User: A phenylalanine on a helix sits among hydrophobic neighbours at this site on a carrier domain-containing protein from an unclassified Pseudonocardia. How does my nanobody meet it?

Target: MATHAFPEAEAAIIALILDNNPELTTVDPGEDLIESRLIDSLQFVEVLAIIEDAIGHEVDVSRLTVNDFRSLDAIARTFFTNDVGASA

Starting nanobody, numbered sequentially like the target: QVQLVESGGGLVQSGDSLRLSCTASGRKVDKLATGWYRQAPGKRRELVADIIAGDIPLYADSVKGRFTISRDNTKDTVYLQMNSLKPEDTAVYYCNALDGEERIDYWGKGTQVTVSS

Co-folded model of the target and the binder:
Amino acid sequence: MATHAFPEAEAAIIALILDNNPELTTVDPGEDLIESRLIDSLQFVEVLAIIEDAIGHEVDVSRLTVNDFRSLDAIARTFFTNDVGASA
Amino acid sequence: QVQLVESGGGLVQSGDSLRLSCTASGRKVDKLATGWYRQAPGKRRELVADIIAGDIPLYADSVKGRFTISRDNTKDTVYLQMNSLKPEDTAVYYCNALDGEERIDYWGKGTQVTVSS
């Protein structure tokens, strides 16, 4: 279950994706953002910054893998749930 | 006009190491977002390793701890050091570079890595 910080982060990530893909109007929460190239190497930096701003601390990328960013659902599960070290 | 040339693939045994190289021409590699992908027969192409924000590496779960991506800007070359290779690492490995100014993807021709048991 995502925390209430996630809707703002999600909206910002969706806006980033839509800005770079004007043919899209929505982003499915389960869509593979990596395989579809909706998030590429340049956008990882921006996505990470959005997440860090929403959770209020730096993300330790050394503890993560590509799969933690693969979809909006994965991002919610990794960074915004009460049961993922989230009590930090 | 960016060209990417991969090298370093081959046939090795389980547990061996290989180092792949990808040399970029036509543009300085520090102006490109670069990474390594692989595709095994009958499977989707998957991201293996990517360099975020110039020097921050991010890895697929299946290779983390075994593979290391790095970049040498003086040689315009991106490397993938692959240690403790397993048969499931068998795939064609592709270098990818994205030109952020033009939003154009460049791909190498791929280099075959085959890991026998």

Expert: Binder Leu47, Ile52 and Leu58 surround that residue, target Phe44, while binder Tyr37, Asn96 and Asp105 hold target Arg37. All structures here, and all verdicts on whether binding rises, falls or holds, are computed rather than measured. Each candidate is compared with the reference, the best design so far.

User: What happens with Tyr59 to Gln and Arg103 to Lys?

Expert: Predicted affinity decreases. Binder Tyr59 shares a backbone hydrogen bond with target Val66, while binder Arg103 only grazes target Asn20, Leu42 and Gln43. The candidate cannot be placed reliably, so the cause is unclear.

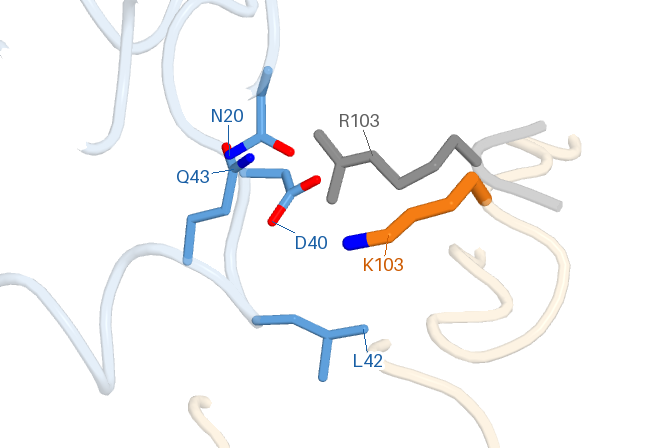
Arg103 to Lys, old side chain gray and new orange, with target Asn20, Asp40, Leu42 and Gln43 in blue. In every panel, a dashed line is a polar contact in that particular model; the discussion ignores those that don't recur across predictions.

User: And Ala53 to Ser, Ile56 to Leu and Asp105 to Lys?

Expert: The modelled interaction gets much weaker. Binder Ala53 and Ile56 originally touch target Val45 and Val61, and binder Asp105 forms a salt bridge with target Arg37. The new geometry is uncertain, but lysine plausibly repels that arginine.

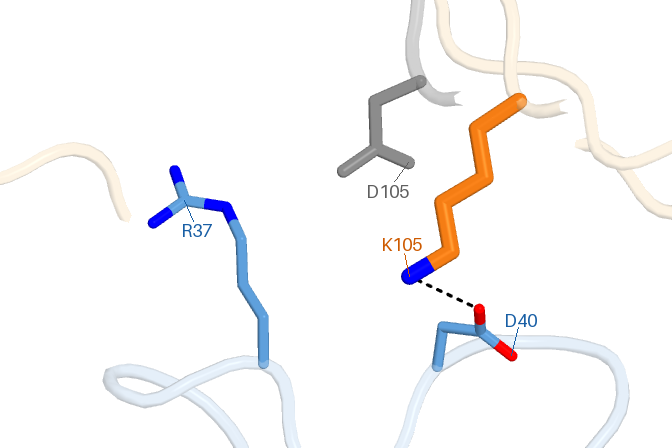
Asp105 to Lys, with target Arg37 and Asp40.

User: What about Leu58 to Ile with Tyr59 to Thr?

Expert: It scores far below the reference. Binder Leu58 nestles among target Phe44, Val61, Thr65, Val66 and Phe69. No dependable structure emerges, but both replacements branch close to the backbone and may fit this patch poorly.

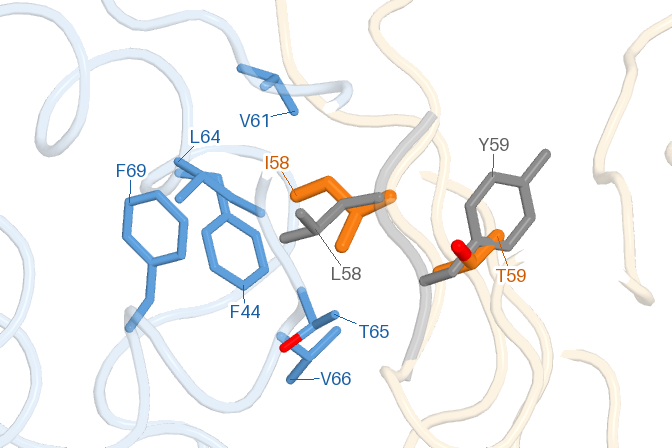
Leu58 to Ile and Tyr59 to Thr, overlaid on the reference pose, with target Phe44, Val66 and Phe69.

User: Leu58 to Phe, Tyr59 to Leu and Arg103 to Lys?

Expert: Predicted affinity decreases sharply. An aromatic ring may be too bulky for leucine's place between target Phe44 and Phe69, though the new contacts are unresolved and the other substitutions could contribute.

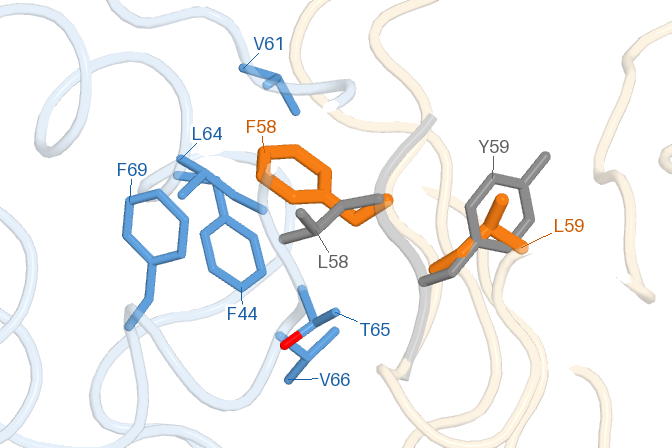
Leu58 to Phe and Tyr59 to Leu, overlaid on the reference pose, with target Phe44, Val66 and Phe69.

User: How do Pro57 to Asp, Leu58 to Ile and Asp105 to Arg fare?

Expert: They score far below the reference. Binder Pro57 only brushes target Val61, whereas the other substitutions alter the hydrophobic anchor and reverse the charge facing target Arg37. Either could hurt, but no trustworthy pose separates them.

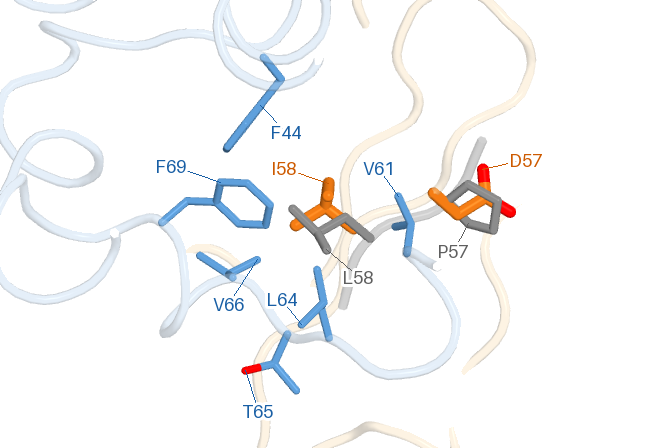
Leu58 to Ile and Pro57 to Asp, overlaid on the reference pose, with target Phe44, Val61 and Phe69.

User: Leu58 to Ile, Tyr59 to Asp and Asn96 to Phe?

Expert: The modelled interaction gets weaker. Besides the changes near target Val66, phenylalanine cannot reproduce the side-chain hydrogen bonding of binder Asn96, a partner of target Arg37. Where this candidate sits is uncertain.

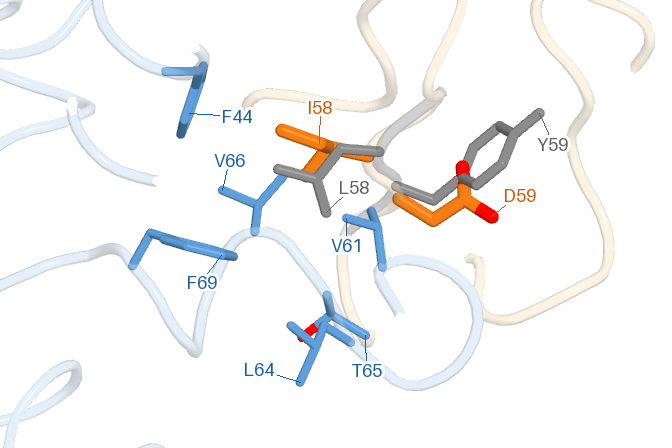
Leu58 to Ile and Tyr59 to Asp, overlaid on the reference pose, with target Phe44, Thr65 and Val66.

User: What of Tyr59 to Asn with Gly100 to Thr?

Expert: There is a large decrease in predicted affinity. Asparagine could in principle keep the backbone bond to target Val66, and binder Gly100 hardly reaches target Leu42. Without a reliable structure, the contacts leave this unexplained.

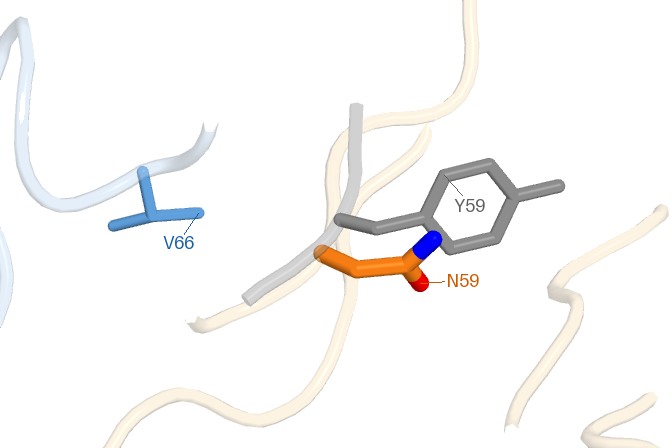
Tyr59 to Asn, with target Val66.

User: Asn96 to Tyr and Arg103 to Gln?

Expert: This candidate scores below the reference. Its placement is doubtful, but tyrosine may crowd target Arg37, and glutamine removes a positive charge facing an acidic target.

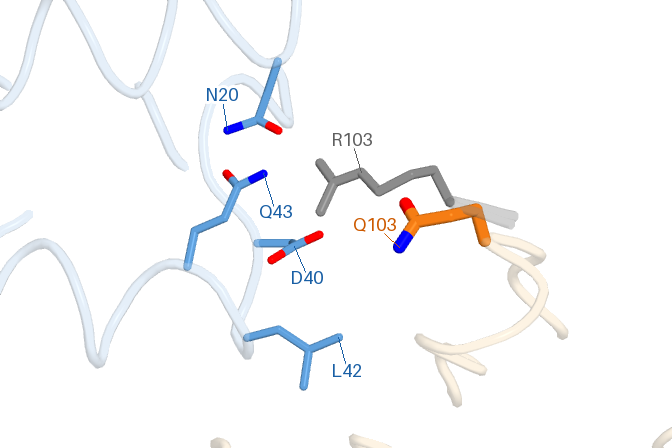
Arg103 to Gln, with target Asn20, Asp40, Leu42 and Gln43.

User: Leu58 to Asn and Leu98 to Gly?

Expert: The modelled interaction gets far weaker. These leucines rest on the target's Phe44 patch and Leu42, respectively. A polar amide and a missing side chain probably sacrifice that packing, although no firm pose confirms it.

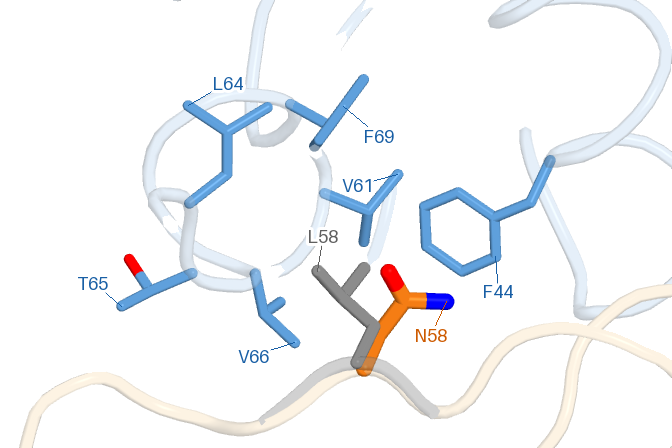
Leu58 to Asn, overlaid on the reference pose, with target Phe44, Val61, Val66 and Phe69.

User: And Ala33 to Thr with Asp105 to Trp?

Expert: Predicted affinity decreases greatly. Binder Ala33 lies against target Ser41 and Leu42, where room may be limited, and tryptophan cannot form the salt bridge to target Arg37. The resulting arrangement is unresolved.

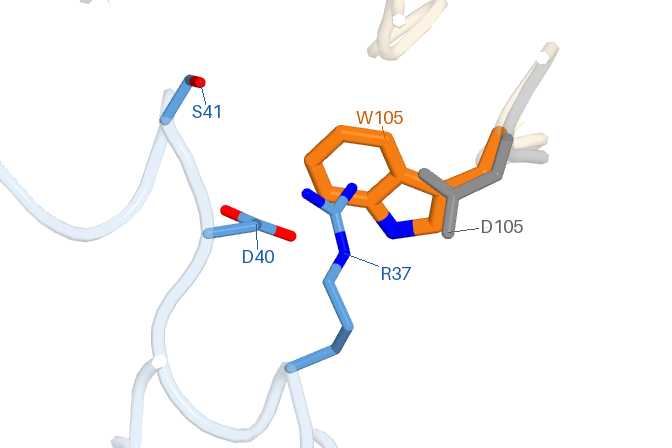
Asp105 to Trp, overlaid on the reference pose, with target Arg37, Asp40 and Ser41.

User: Pro57 to Phe and Leu98 to Val?

Expert: Predicted affinity increases, and this candidate replaces the starting design as the reference. Binder Phe57 skims target Val61 as proline does, while binder position 98 shifts its packing from target Leu42 to Asp40. The shorter valine may suit that loop, but neither substitution is tested alone.

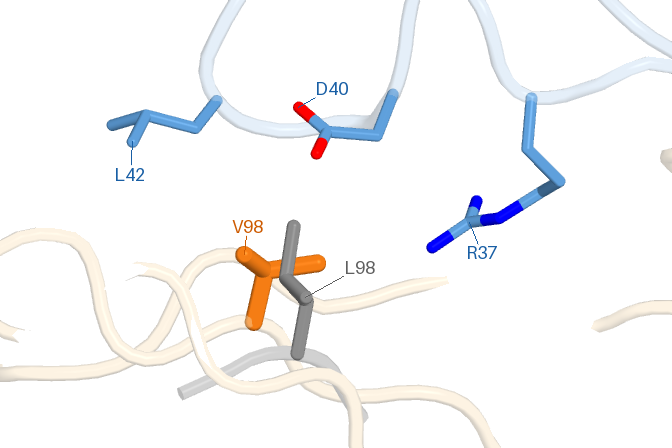
Leu98 to Val, with target Arg37, Asp40 and Leu42.

User: What about Val98 to His and Asp105 to Glu?

Expert: The pair scores far below the reference. Histidine adds a hydrogen bond to target Asp40 and glutamate keeps the bridge to target Arg37, yet binder Leu47 loses contact with target Phe44. The larger side chains may nudge the binder off the hydrophobic patch.

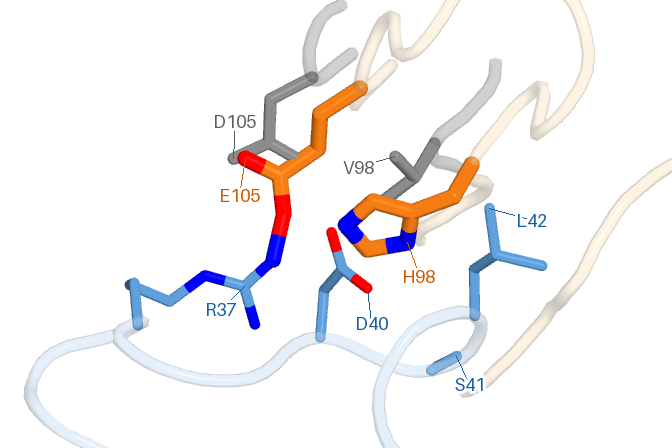
Val98 to His and Asp105 to Glu, with target Arg37, Asp40, Ser41 and Leu42.

User: Ile51 to Asn with Tyr59 to Ser?

Expert: A much weaker modelled interaction results. Binder Ile51 has no lasting target contact, and binder Tyr59 bonds through its backbone. Their side chains may support the shape of CDR2, a guess given the lack of a credible pose.

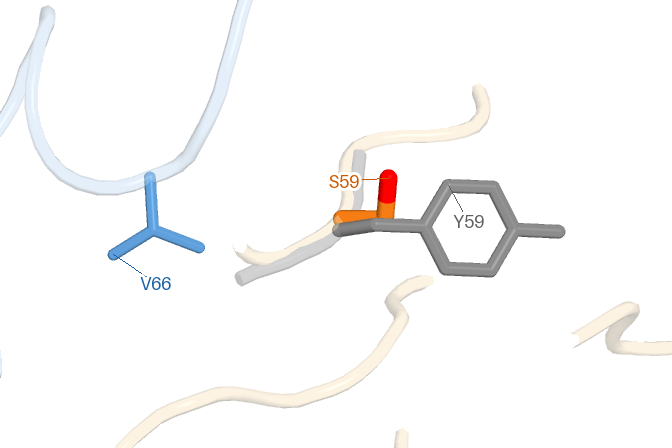
Tyr59 to Ser, with target Val66.

User: Thr34 to Val, Gly54 to Asp and Ile56 to Arg?

Expert: The modelled interaction gets stronger, so all three carry forward. Binder position 56 trades packing against target Val61 for a salt bridge with target Glu52, and binder Ile52 gains contact with target Leu48. Binder Val34 still only grazes target Ser41, and binder Asp54 has no steady partner. The new charge pair is the likeliest explanation, though it is not isolated.

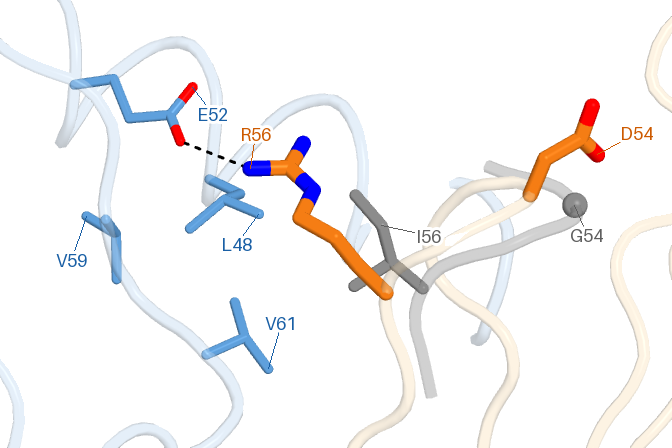
Ile56 to Arg and Gly54 to Asp, with target Leu48, Glu52, Val59 and Val61.

User: Lys31 to Phe, Ile52 to Leu and Gly100 to Ala?

Expert: Predicted affinity decreases steeply. Binder position 52 moves from target Val45 and Leu48 to Phe44, while neither of the other new residues holds a contact. Binder Leu32 and Asp54 gain packing, but binder Ala33, Asp50 and Val98 lose theirs on target Leu42, Ser41 and Asp40, respectively. Leucine's different branching may shift how the binder sits.

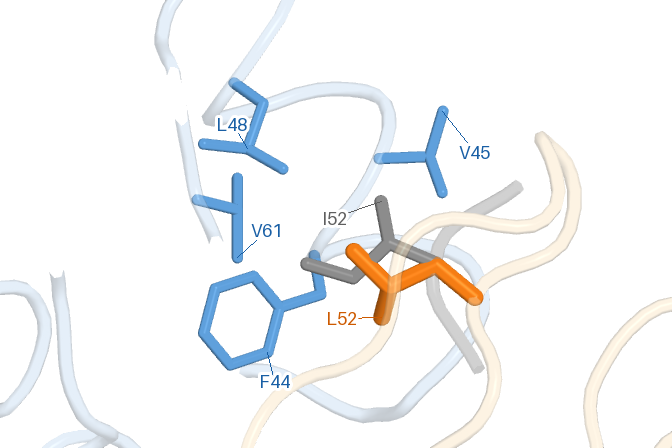
Ile52 to Leu, with target Phe44, Val45, Leu48 and Val61.

User: Lys31 to Phe, Ala53 to Ile and Glu102 to Thr?

Expert: This candidate scores above the reference and takes its place. Binder Ile53 reaches target Val45, which alanine in the previous reference does not steadily touch. Binder positions 31 and 102 have no stable contacts before or after. Extra hydrophobic packing plausibly helps, though the companion substitutions may too.

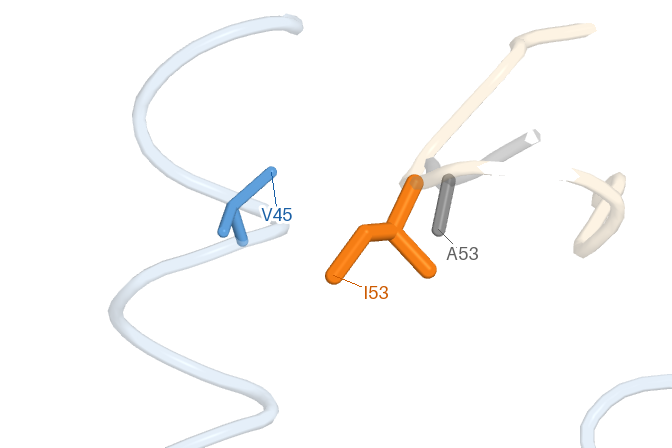
Ala53 to Ile, with target Val45.

User: Ile52 to Leu with Ile104 to Glu?

Expert: The modelled interaction gets weaker. Leucine keeps target Phe44 and Val45 but loses Val61, and binder position 104 remains without a partner. Binder Arg56 loses its hydrogen bond to the backbone of target Val59, and binder Leu58 loses target Leu64. New packing by binder Asp54 and Asp61 apparently fails to compensate.

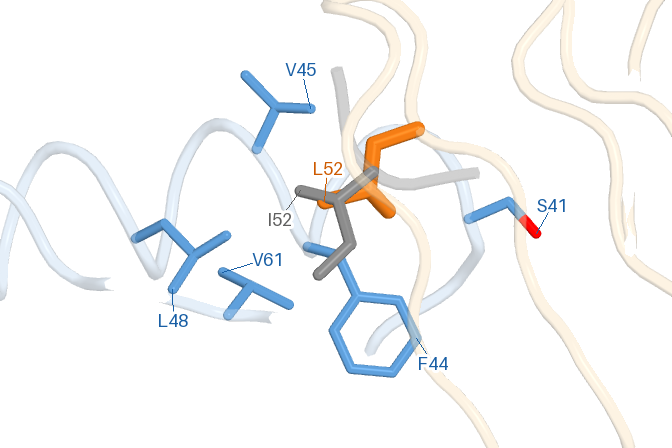
Ile52 to Leu, with target Ser41, Phe44, Val45, Leu48 and Val61.

User: Ile52 to Leu, Gly100 to Ala and Ile104 to Glu?

Expert: Predicted affinity decreases. Alanine, like glycine, just brushes target Leu42. The same contacts with target Val59, Val61 and Leu64 disappear, despite added packing on target Leu42 and Asn67. Every candidate with binder Leu52 scores below its reference, suggesting isoleucine fits better, though leucine never appears alone.

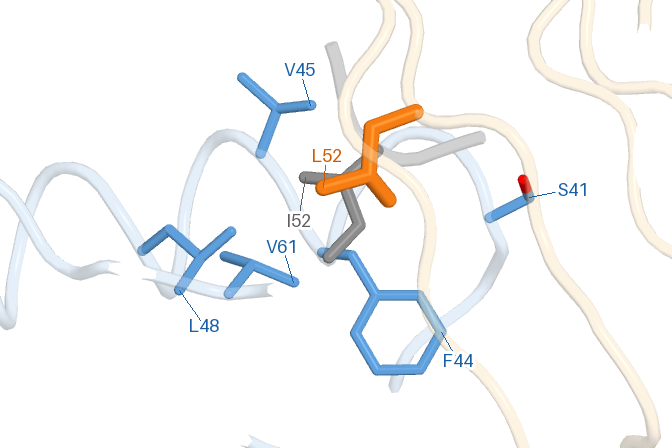
Ile52 to Leu, with target Phe44, Val45, Leu48 and Val61.

User: Which design is best overall, and what does this target want?

Expert: The best combines Lys31 to Phe, Thr34 to Val, Ala53 to Ile, Gly54 to Asp, Ile56 to Arg, Pro57 to Phe, Leu98 to Val and Glu102 to Thr. Its predicted affinity is far above the starting design's, with moderate confidence in the interface.

Final nanobody: QVQLVESGGGLVQSGDSLRLSCTASGRKVDFLAVGWYRQAPGKRRELVADIIIDDRFLYADSVKGRFTISRDNTKDTVYLQMNSLKPEDTAVYYCNAVDGETRIDYWGKGTQVTVSS

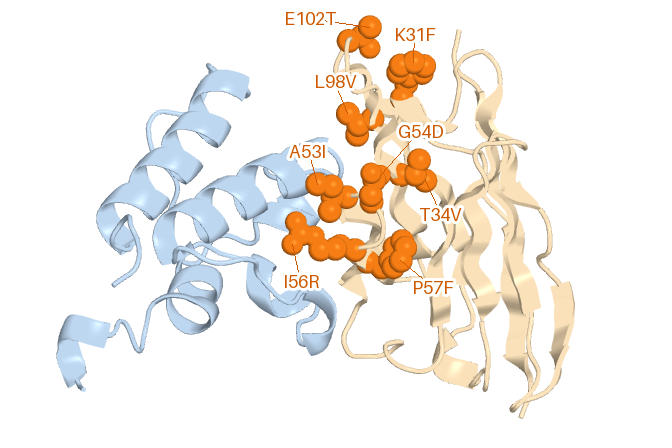
The final complex, target pale blue and binder pale orange, with side chains that differ from the start as orange spheres.

The predictions favor aliphatic side chains over the target's Phe44, Val45, Val61 and Val66 patch, supplied by binder Leu47, Ile52, Ile53 and Leu58. At its edge, they favor a long positive residue, binder Arg56, which in the final design pairs with target Glu52 and Glu58.

Around target Arg37, they favor keeping acidic Asp105 and hydrogen-bonding Tyr37 and Asn96 on the binder. Compact binder Ala33 and Val98 suit the target stretch from Asp40 to Leu42, where binder Asp50 bonds to target Ser41. They also favor retaining binder Tyr59, although its bond to target Val66 uses the backbone.

The binder changes to avoid are positive charge or extra bulk at 105, aromatics at 96, glycine or histidine at 98, and reshaping 52 or 58, even by swapping leucine and isoleucine. Because the substitutions come in groups, each of these preferences remains an inference.